User: The target is a hemerythrin HHE cation binding domain-containing protein from Thiohalophilus.

Target sequence: MPQKSTDNWLVHDHRRFEETVKQCELAAGAEDWKTAVQLFNSVSDDLKLHIQMEDEVIYPFFKQEVADPDDDLGDLMYEHDNLERLLNDLAKVIKNRNFDHFETSLEPLYQAMVEHNAHEEEVLKRMGDEPLLTNRDRIVQQLESIKPGVSRNWEF

Starting nanobody, numbered sequentially along the chain: QVQLVESGGGLVQAGGSLRLSCAASGSISSILSMGWYRQAPGKQRELVAAIFSNGYTVYADSVKGRFTISRDNAKNTVYLQMNSLKPGDTAVYYCNLSQVADGEYYKYWGQGTQVTVSS

Here is the predicted structure of the unmutated complex.
């Protein structure tokens, strides 16, 4: 069985996001708001880019190639909208430099992120790697149009 | 369900030492971090020290060089060695554990233990 390309890229990004958000919380808790804001901006930008690549490139190839009668991909895209809303909410709250307010806004984001990551990993594992492997060149081209150089870490 | 049991707090003279312990029990899965927060009257709760599953540690600047966090993985227990204590270290110290289980994020807190540093 060939190695799953999404398993390496997807899982790596998901674990990195989960870890970075936790580091952001610990920095805020230590009253190191400079580091907390830096980590938050970094993970927010990276997560939004990750979502854009999935919504605009990765999910369309799965939708084209794999039957999805329960619309699991649609559910995942809806979860992406919720994550972006929660990121925007936290972006407003972090400016107050108040840990209790920050933690209150962070908890729903972290919960939603962990749940979404697990859900997406399950769905894409079930759908398999074939849509990505079959369409590698087109996927690389489209990812590069979103952000030059981003496809270098893809297993293609 | 995870339970956190704290011990080691008390009254100590400035310059003295205390060692806090926090034992985790129950449905423990993929621990992200364990650590200690503190809260003094009229102040926000602040992180004191934390240790990640991979051994990486974080310390508040106010305690660097005086406090050491460590973990016994076999016992799911975290320790905070507090040396050169100052009156400003007086607070309720709370143990914290964060974990992921079955795609769900969980955060647990102990009941807190009082540390009082007299001048």
């Amino acid at each position: 069985m060939p190695q799953k390309s999404t398993d390496n890229w997807l899982v790596h990004d998901h674990r990195r996001f989960e870890e970075t958000v936790k580091q952001c919380e610990l920095a805020a808790g230590a009253e190191d708001w400079k580091t907390a804001v830096q980590l938050f901006n970094s993970v927010s930008d990276d997560l939004k880019l990750h979502i854009q690549m999935e919504d605009e490139v990765i999910y369309p190839f799965f939708k084209q190639e794999v039957a999805d009668p329960d619309d699991d991909l649609g559910d995942l895209m809806y979860e992406h909208d919720n994550l972006e809303r929660l990121l925007n909410d936290l972006a407003k709250v972090i400016k107050n430099r108040n840990f209790d307010h920050f933690e209150t806004s962070l908890e729903p984001l972290y919960q939603a992120m962990v749940e979404h990551n697990a859900h997406e990993e399950e769905v894409l594992k079930r759908m398999g790697d074939e849509p990505l492997l079959t369409n590698r060149d087109r996927i690389v081209q489209q990812l590069e149009s979103i952000k030059p150089g981003v496809s270098r870490n893809w297993e293609f | 369900q995870v339970q956190l049991v704290e011990s080691g707090g008390g009254l100590v003279q400035a310059g003295g030492s205390l060692r806090l312990s926090c034992a985790a029990s129950g449905s423990i899965s993929s621990i992200l971090s364990m650590g200690w927060y503190r809260q003094a009257p009229g102040k926000q709760r602040e992180l004191v020290a934390a240790i990640f599953s991979n051994g990486y540690t974080v310390y508040a600047d106010s305690v660097k060089g005086r406090f050491t966090i460590s973990r016994d993985n076999a016992k799911n227990t975290v320790y905070l060695q507090m040396n050169s204590l100052k009156p400003g270290d007086t607070a309720v110290y709370y143990c914290n554990l964060s974990q992921v289980a079955d795609g769900e994020y969980y955060k647990y807190w102990g009941q807190g233990t009082q540390v009082t540093v007299s001048s």

Every structure and effect on binding here comes from computation rather than experiment.

Characterise the binding outcome of Ser33Pro/Ser98Gly/Glu104Asp in the nanobody.

Expert: Predicted binding is severely impaired, with no reliable pose. In CDR3, Ser98 hydrogen-bonds to target Lys22, which glycine's missing side chain cannot do, and aspartate keeps the negative charge that Glu104 holds near target Glu115. Proline may also strain CDR1, where Ser33 grazes target Lys22. The starting design remains the current lead.

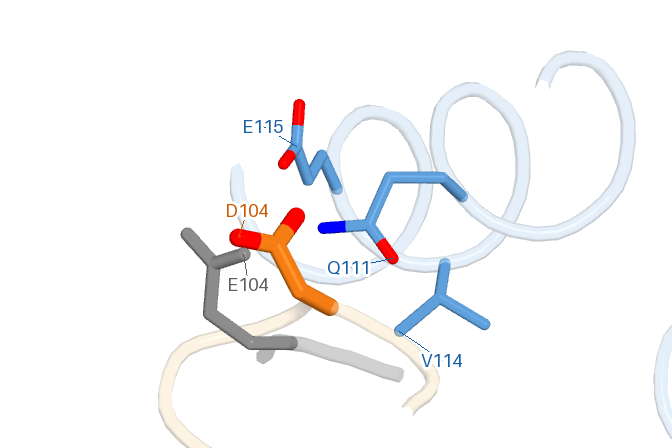
Glu104Asp overlaid on the starting pose near target Gln111, Val114 and Glu115, with the old side chain gray, the new one orange and target residues blue. Dashes in these pictures mark polar contacts in a single prediction; the text follows the consensus of the predictions, so the two can differ.

User: Would Ser33Asn/Gly103Arg strengthen how the binder grips the target?

Expert: No, the predicted grip weakens greatly, and the mutant has no dependable placement. Ser33 only brushes target Lys22, and Gly103 in CDR3 only brushes target Val114, Glu115 and Ala118. Such light contacts do not explain the loss.

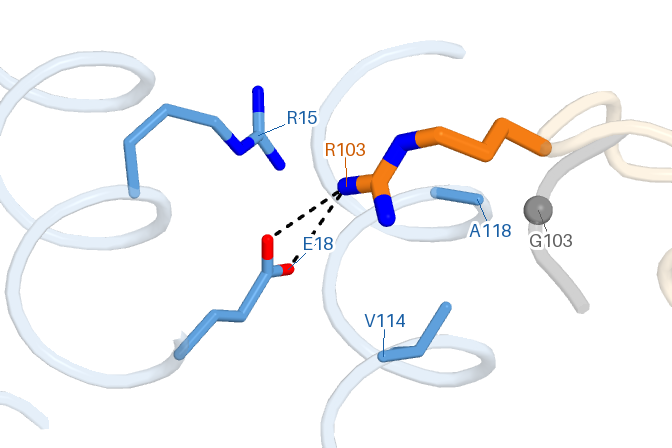
Gly103Arg with target Arg15, Glu18, Val114 and Ala118.

User: What verdict would you give Ser33Arg/Gly103Asp/Tyr105Arg?

Expert: Unfavourable; predicted binding drops sharply, leaving no convincing pose. Tyr105 in CDR3 rests against target Tyr110, Gln111 and Val114, and its backbone hydrogen-bonds to that glutamine. Arginine may fit this partly hydrophobic surface poorly. The other replacements bring positive charge near target Lys22 and negative charge near target Glu115, so all three are suspects.

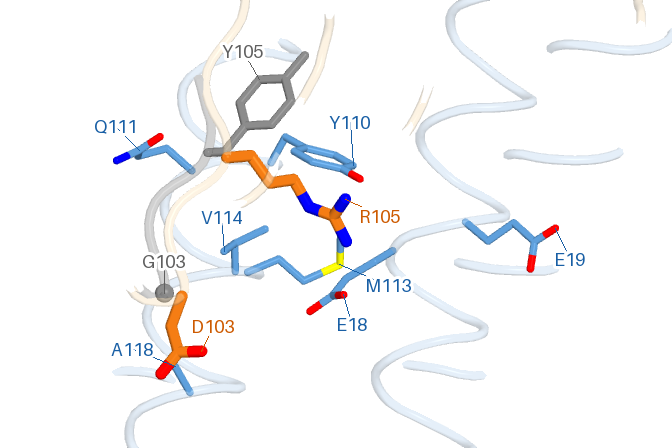
Tyr105Arg and Gly103Asp overlaid on the starting pose near target Tyr110, Gln111, Val114 and Ala118.

User: How would you characterise Ser33Asn/Val58Ile/Gly103Arg?

Expert: Binding is predicted to be badly impaired. Val58 in CDR2 has no steady target contact, and enlarging it does not rescue the Ser33Asn/Gly103Arg pair. The mutant's position is too uncertain to suggest a cause.

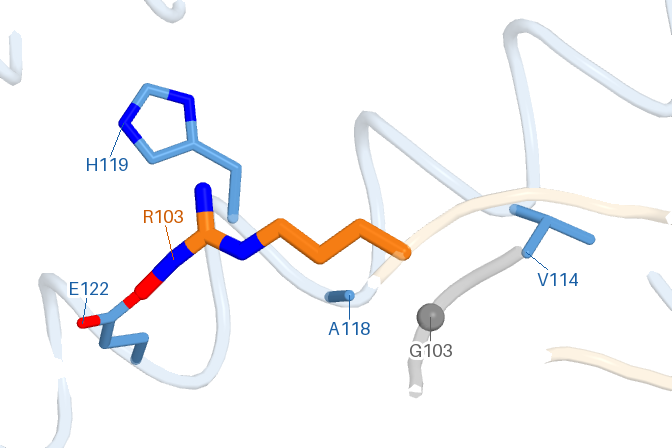
Gly103Arg with target Val114, Ala118, His119 and Glu122.

User: Would Phe52Tyr/Glu104His tighten the grip?

Expert: No, the modelled grip is far weaker, with no trustworthy pose. Phe52 in CDR2 lies against target Lys22, Gln23 and Leu26, where an added hydroxyl may be hard to accommodate. Histidine should ease the repulsion between Glu104 and target Glu115, but any benefit is hidden in this pair.

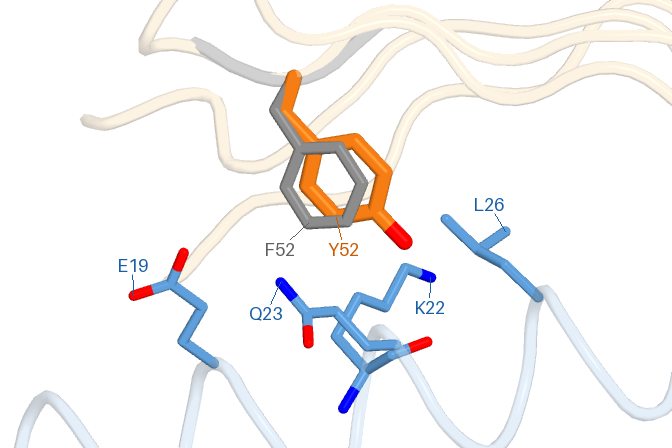
Phe52Tyr overlaid on the starting pose near target Glu19, Lys22, Gln23 and Leu26.

User: What is your verdict on Gly103Trp/Lys107His?

Expert: Unfavourable; computed binding falls steeply, and no clear pose emerges. Lys107 in CDR3 sits near the like-charged target Lys22, but forms salt bridges with target Glu25 and Glu103. Shorter, mostly neutral histidine would probably lose both. Tryptophan also adds considerable bulk where the binder's Gly103 has none.

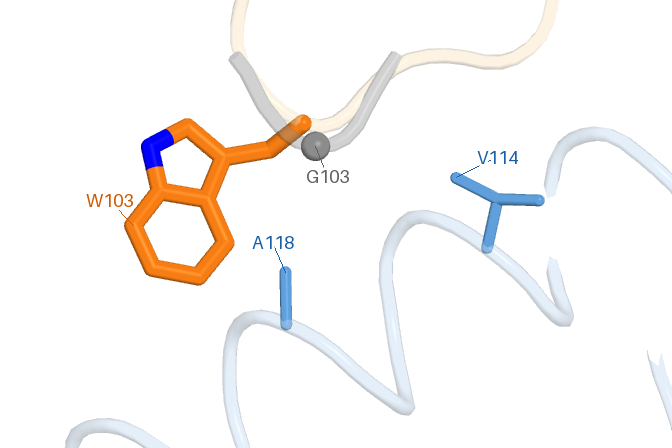
Gly103Trp overlaid on the starting pose near target Val114 and Ala118.

User: Characterise the binding outcome of Ser33Asn/Ser98Gln.

Expert: Predicted binding improves, and this mutant becomes the current lead. Asn33 lightly touches target Leu26 as well as Lys22, while Gln98 trades serine's hydrogen bond to that lysine for a glancing contact. The gains lie elsewhere: binder Leu32 now rests on target Glu18 and Glu19, and binder Tyr56 on target Gln23. Framework Leu47 loses its packing on target Gly29 and Ala30 and its backbone hydrogen bond to that glycine. The pair may work by slightly reseating the loops, though neither replacement can be credited alone.

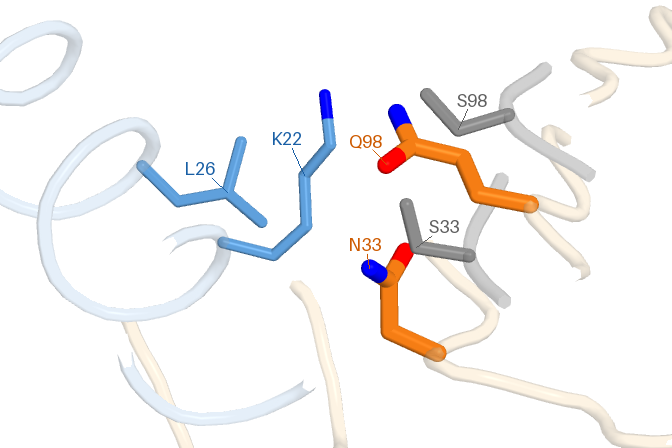
Ser33Asn and Ser98Gln with target Lys22 and Leu26.

User: Would Val100Ala/Tyr105Leu strengthen the current lead's hold?

Expert: No, the predicted hold is much weaker and has no settled geometry. In the current lead's CDR3, Val100 contacts target Val114, while Tyr105 hydrogen-bonds to target Lys22 and lies against it and target Tyr110. Alanine offers less hydrophobic surface, and leucine has neither ring nor hydroxyl, so both contacts probably suffer.

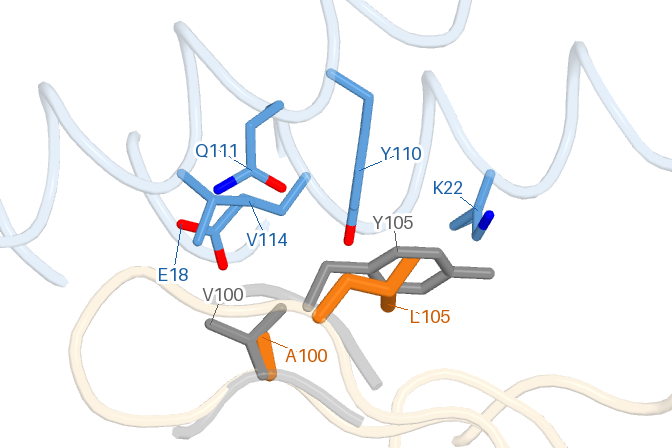
Tyr105Leu and Val100Ala with target Lys22, Tyr110, Gln111 and Val114.

User: What verdict would you give Asn54Thr/Tyr56Ser?

Expert: Unfavourable; expected binding goes far down, without a credible pose. Both positions are in CDR2, where Asn54 skims target Glu19 and Gln23, and Tyr56 leans on that glutamine. Serine keeps a hydroxyl but removes the broad ring, plausibly sacrificing that packing.

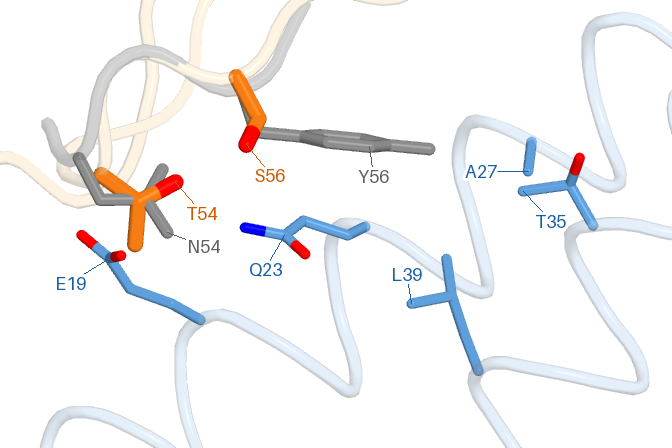
Tyr56Ser and Asn54Thr overlaid on the current lead's pose near target Glu19, Gln23 and Ala27.

User: Characterise binding for Asn54Leu/Tyr56Val/Glu104Leu.

Expert: It is heavily impaired in the prediction, and the binder cannot be placed reliably. Leucine at 104 removes the repulsion with target Glu115, but also the hydrogen-bonding side chain that the current lead has beside target Gln111. Leu54 and Val56 present nonpolar groups to target Glu19 and Gln23, which may suit those polar residues poorly.

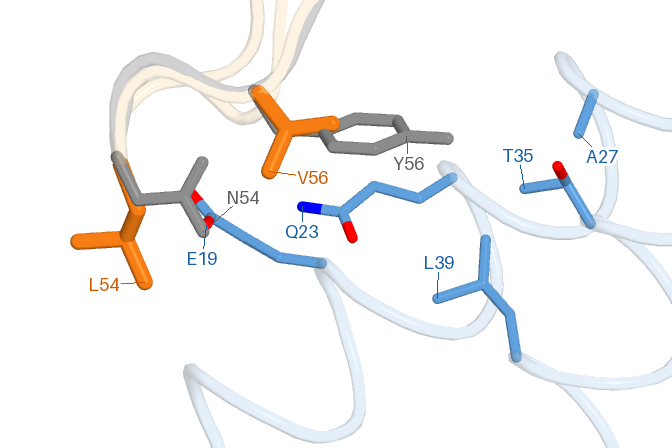
Asn54Leu and Tyr56Val overlaid on the current lead's pose near target Glu19, Gln23 and Ala27.

User: Does Tyr56Gln/Asp102Phe give a stronger grip?

Expert: No, the computed grip weakens drastically, and the pose is uncertain. Glutamine could hydrogen-bond to target Gln23, but lacks the flat face that Tyr56 sets against it. Asp102 in CDR3 hardly reaches target Ala118, so phenylalanine there may find little to rest on.

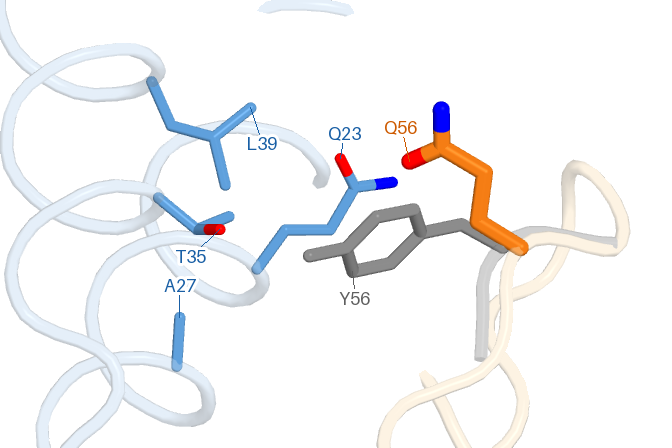
Tyr56Gln overlaid on the current lead's pose near target Gln23, Ala27, Thr35 and Leu39.

User: And your verdict on Tyr56Ile/Val58Leu?

Expert: Unfavourable; predicted binding plunges, with no well-defined complex. In the current lead, Tyr56 covers target Gln23 and Val58 contacts target Leu26. Both replacements are hydrophobic, so a mismatch in shape against this helix is one possible explanation.

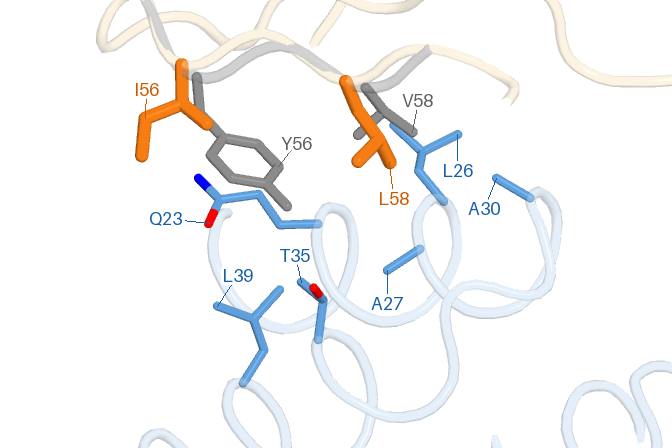
Val58Leu and Tyr56Ile with target Gln23, Leu26, Ala27 and Ala30.

User: What is the binding outcome of Asn54Arg/Asp102Phe?

Expert: Modelled binding is greatly impaired, and no firm pose results. Arginine might seem a good partner for target Glu19, which Asn54 brushes, and Asp102 has only a marginal contact with target Ala118 to lose. These contacts leave the drop unexplained.

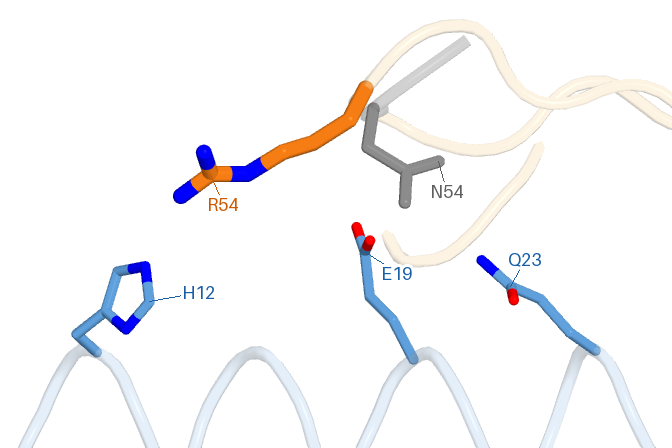
Asn54Arg overlaid on the current lead's pose near target His12, Glu19 and Gln23.

User: Would Tyr56Trp/Tyr105Asp strengthen the grip?

Expert: No, it is predicted to weaken greatly. The binder shifts position, and neither new residue keeps a steady target contact. Gone are Tyr56's packing on target Gln23, Tyr105's packing on target Lys22 and Tyr110, and its hydrogen bond to that lysine. Binder Glu104 no longer sits near target Glu115, but this relief evidently does not compensate for losing both tyrosines.

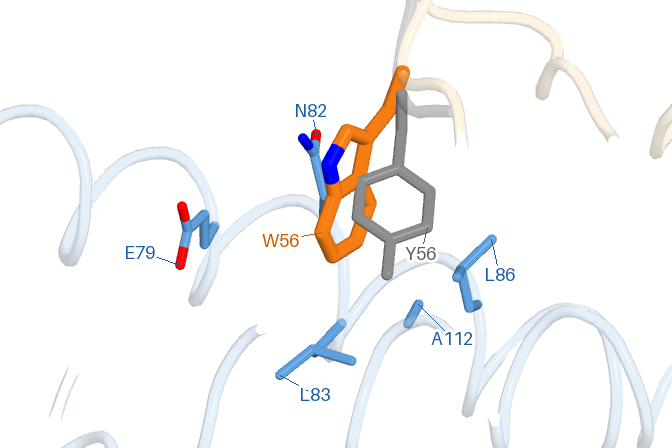
Tyr56Trp, with the current lead overlaid on the mutant's pose, near target Glu79, Asn82, Leu83 and Leu86.

User: What verdict does Phe52Ser/Asn54Arg/Tyr56His get?

Expert: Unfavourable; binding goes far down in the model, which offers no dependable pose. Serine removes the hydrophobic bulk that Phe52 places against target Lys22, Gln23 and Leu26. With a long, charged residue at 54 and a smaller ring at 56, CDR2 probably no longer matches this helix.

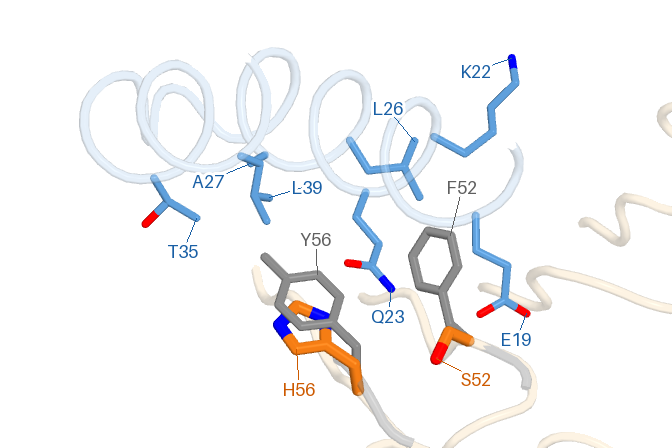
Phe52Ser and Tyr56His overlaid on the current lead's pose near target Lys22, Gln23 and Leu26.

User: Characterise the outcome of Phe52Met/Tyr56Val/Asp102Phe.

Expert: Predicted binding is impaired, though the binder stays docked. Met52 keeps contact with target Gln23 and Leu26 and exchanges target Lys22 for Glu19. Val56 still meets target Gln23, while Phe102 finds no steady partner. Binder Leu32 moves from target Glu18 and Glu19 to Lys22, and binder Leu47 regains target Gly29 and Ala30. Binder Ser53 loses a hydrogen bond to target Glu19, but the contacts single out no cause.

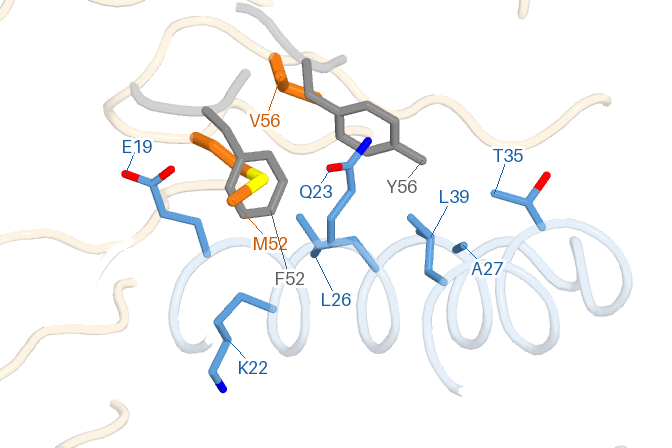
Phe52Met and Tyr56Val with target Glu19, Lys22, Gln23 and Leu26.

User: Would Tyr56Gly/Gln98Gly/Tyr105Gly improve the hold?

Expert: No, the expected hold is far weaker, with no reliable docking. The glycines remove Tyr56's ring from target Gln23, Tyr105's ring from target Lys22 and Tyr110, and Gln98's light touch on that lysine. They may also make both loops floppier.

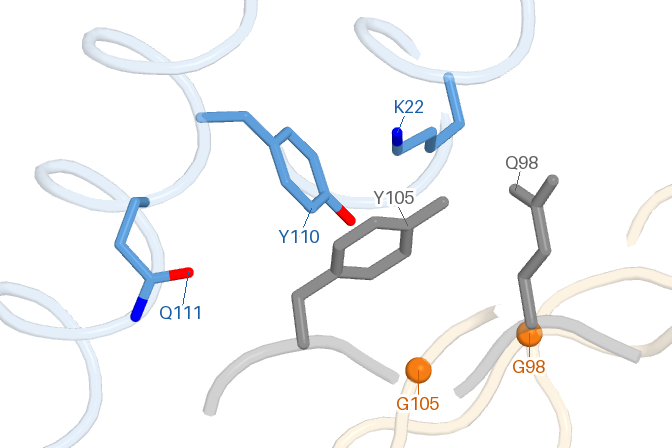
Tyr105Gly and Gln98Gly overlaid on the current lead's pose near target Lys22, Tyr110 and Gln111.

User: What verdict would you give Phe52Leu/Gly103Arg/Glu104Lys?

Expert: Favourable; predicted binding goes up, making this mutant the current lead. Where Gly103 only grazed the surface, Arg103 forms a salt bridge with target Glu122, lies against target Ala118 and makes a backbone hydrogen bond to target Gln111. Lys104 gives up Glu104's hydrogen bond to that glutamine, but ends the repulsion with target Glu115. Leu52 keeps only target Leu26 from phenylalanine's contacts.

In the framework, Tyr37 regains target Phe99, and Leu47 recovers its packing and backbone hydrogen bond with target Gly29. Binder Leu32 leaves target Glu18 and Glu19, and binder Ser53 loses its bond to the latter.

A more positive CDR3 plausibly suits this acidic helix. However, Gly103Arg also appears in two much poorer mutants that retain Phe52, Ser98 and Glu104, so its value seems to depend on the accompanying residues.

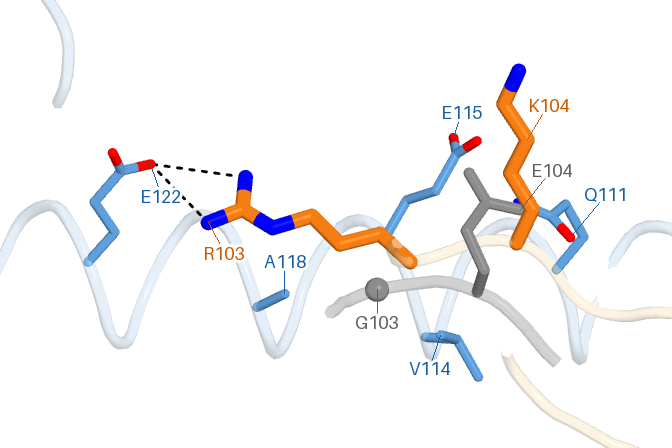
Gly103Arg and Glu104Lys with target Gln111, Val114, Glu115, Ala118 and Glu122.

User: Which design is best overall?

Expert: The current lead, carrying Ser33Asn/Phe52Leu/Ser98Gln/Gly103Arg/Glu104Lys. It is predicted to bind far better than the starting nanobody, with moderate confidence in its interface.

Its sequence is: QVQLVESGGGLVQAGGSLRLSCAASGSISSILNMGWYRQAPGKQRELVAAILSNGYTVYADSVKGRFTISRDNAKNTVYLQMNSLKPGDTAVYYCNLQQVADRKYYKYWGQGTQVTVSS

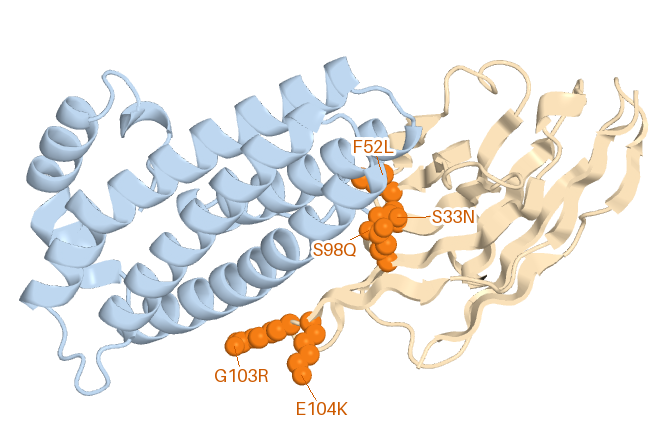
The whole final complex, with the target pale blue, the binder pale orange and side chains that differ from the start as orange spheres.

User: What does this target want from a binder?

Expert: The predictions favour hydrophobic packing bordered by polar and charged partners. Target Leu26 is surrounded by binder Leu47, Ala50, Leu52 and Val58, while binder Tyr37, Leu32 and Val100 cover target Phe99, Tyr110 and Val114, respectively. These positions suit nonpolar or aromatic side chains.

Tyrosine is favoured at binder position 56, against target Gln23, and at 105, against target Lys22 and Tyr110. Polar binder residues supply hydrogen bonds: Asn54 to target Glu19, and Gln98 and Tyr105 to target Lys22. Positive CDR3 residues meet the acidic edges, with binder Arg103 reaching target Glu122 and binder Lys107 reaching target Glu25 and Glu103. Binder Lys104 avoids placing a negative charge beside target Glu115.

The predictions discourage replacing either of those tyrosines, changing Asn54 or Lys107, shrinking Val100, or putting phenylalanine at 102. Every mutant combines replacements, so these are warnings about combinations more than proven effects of single residues.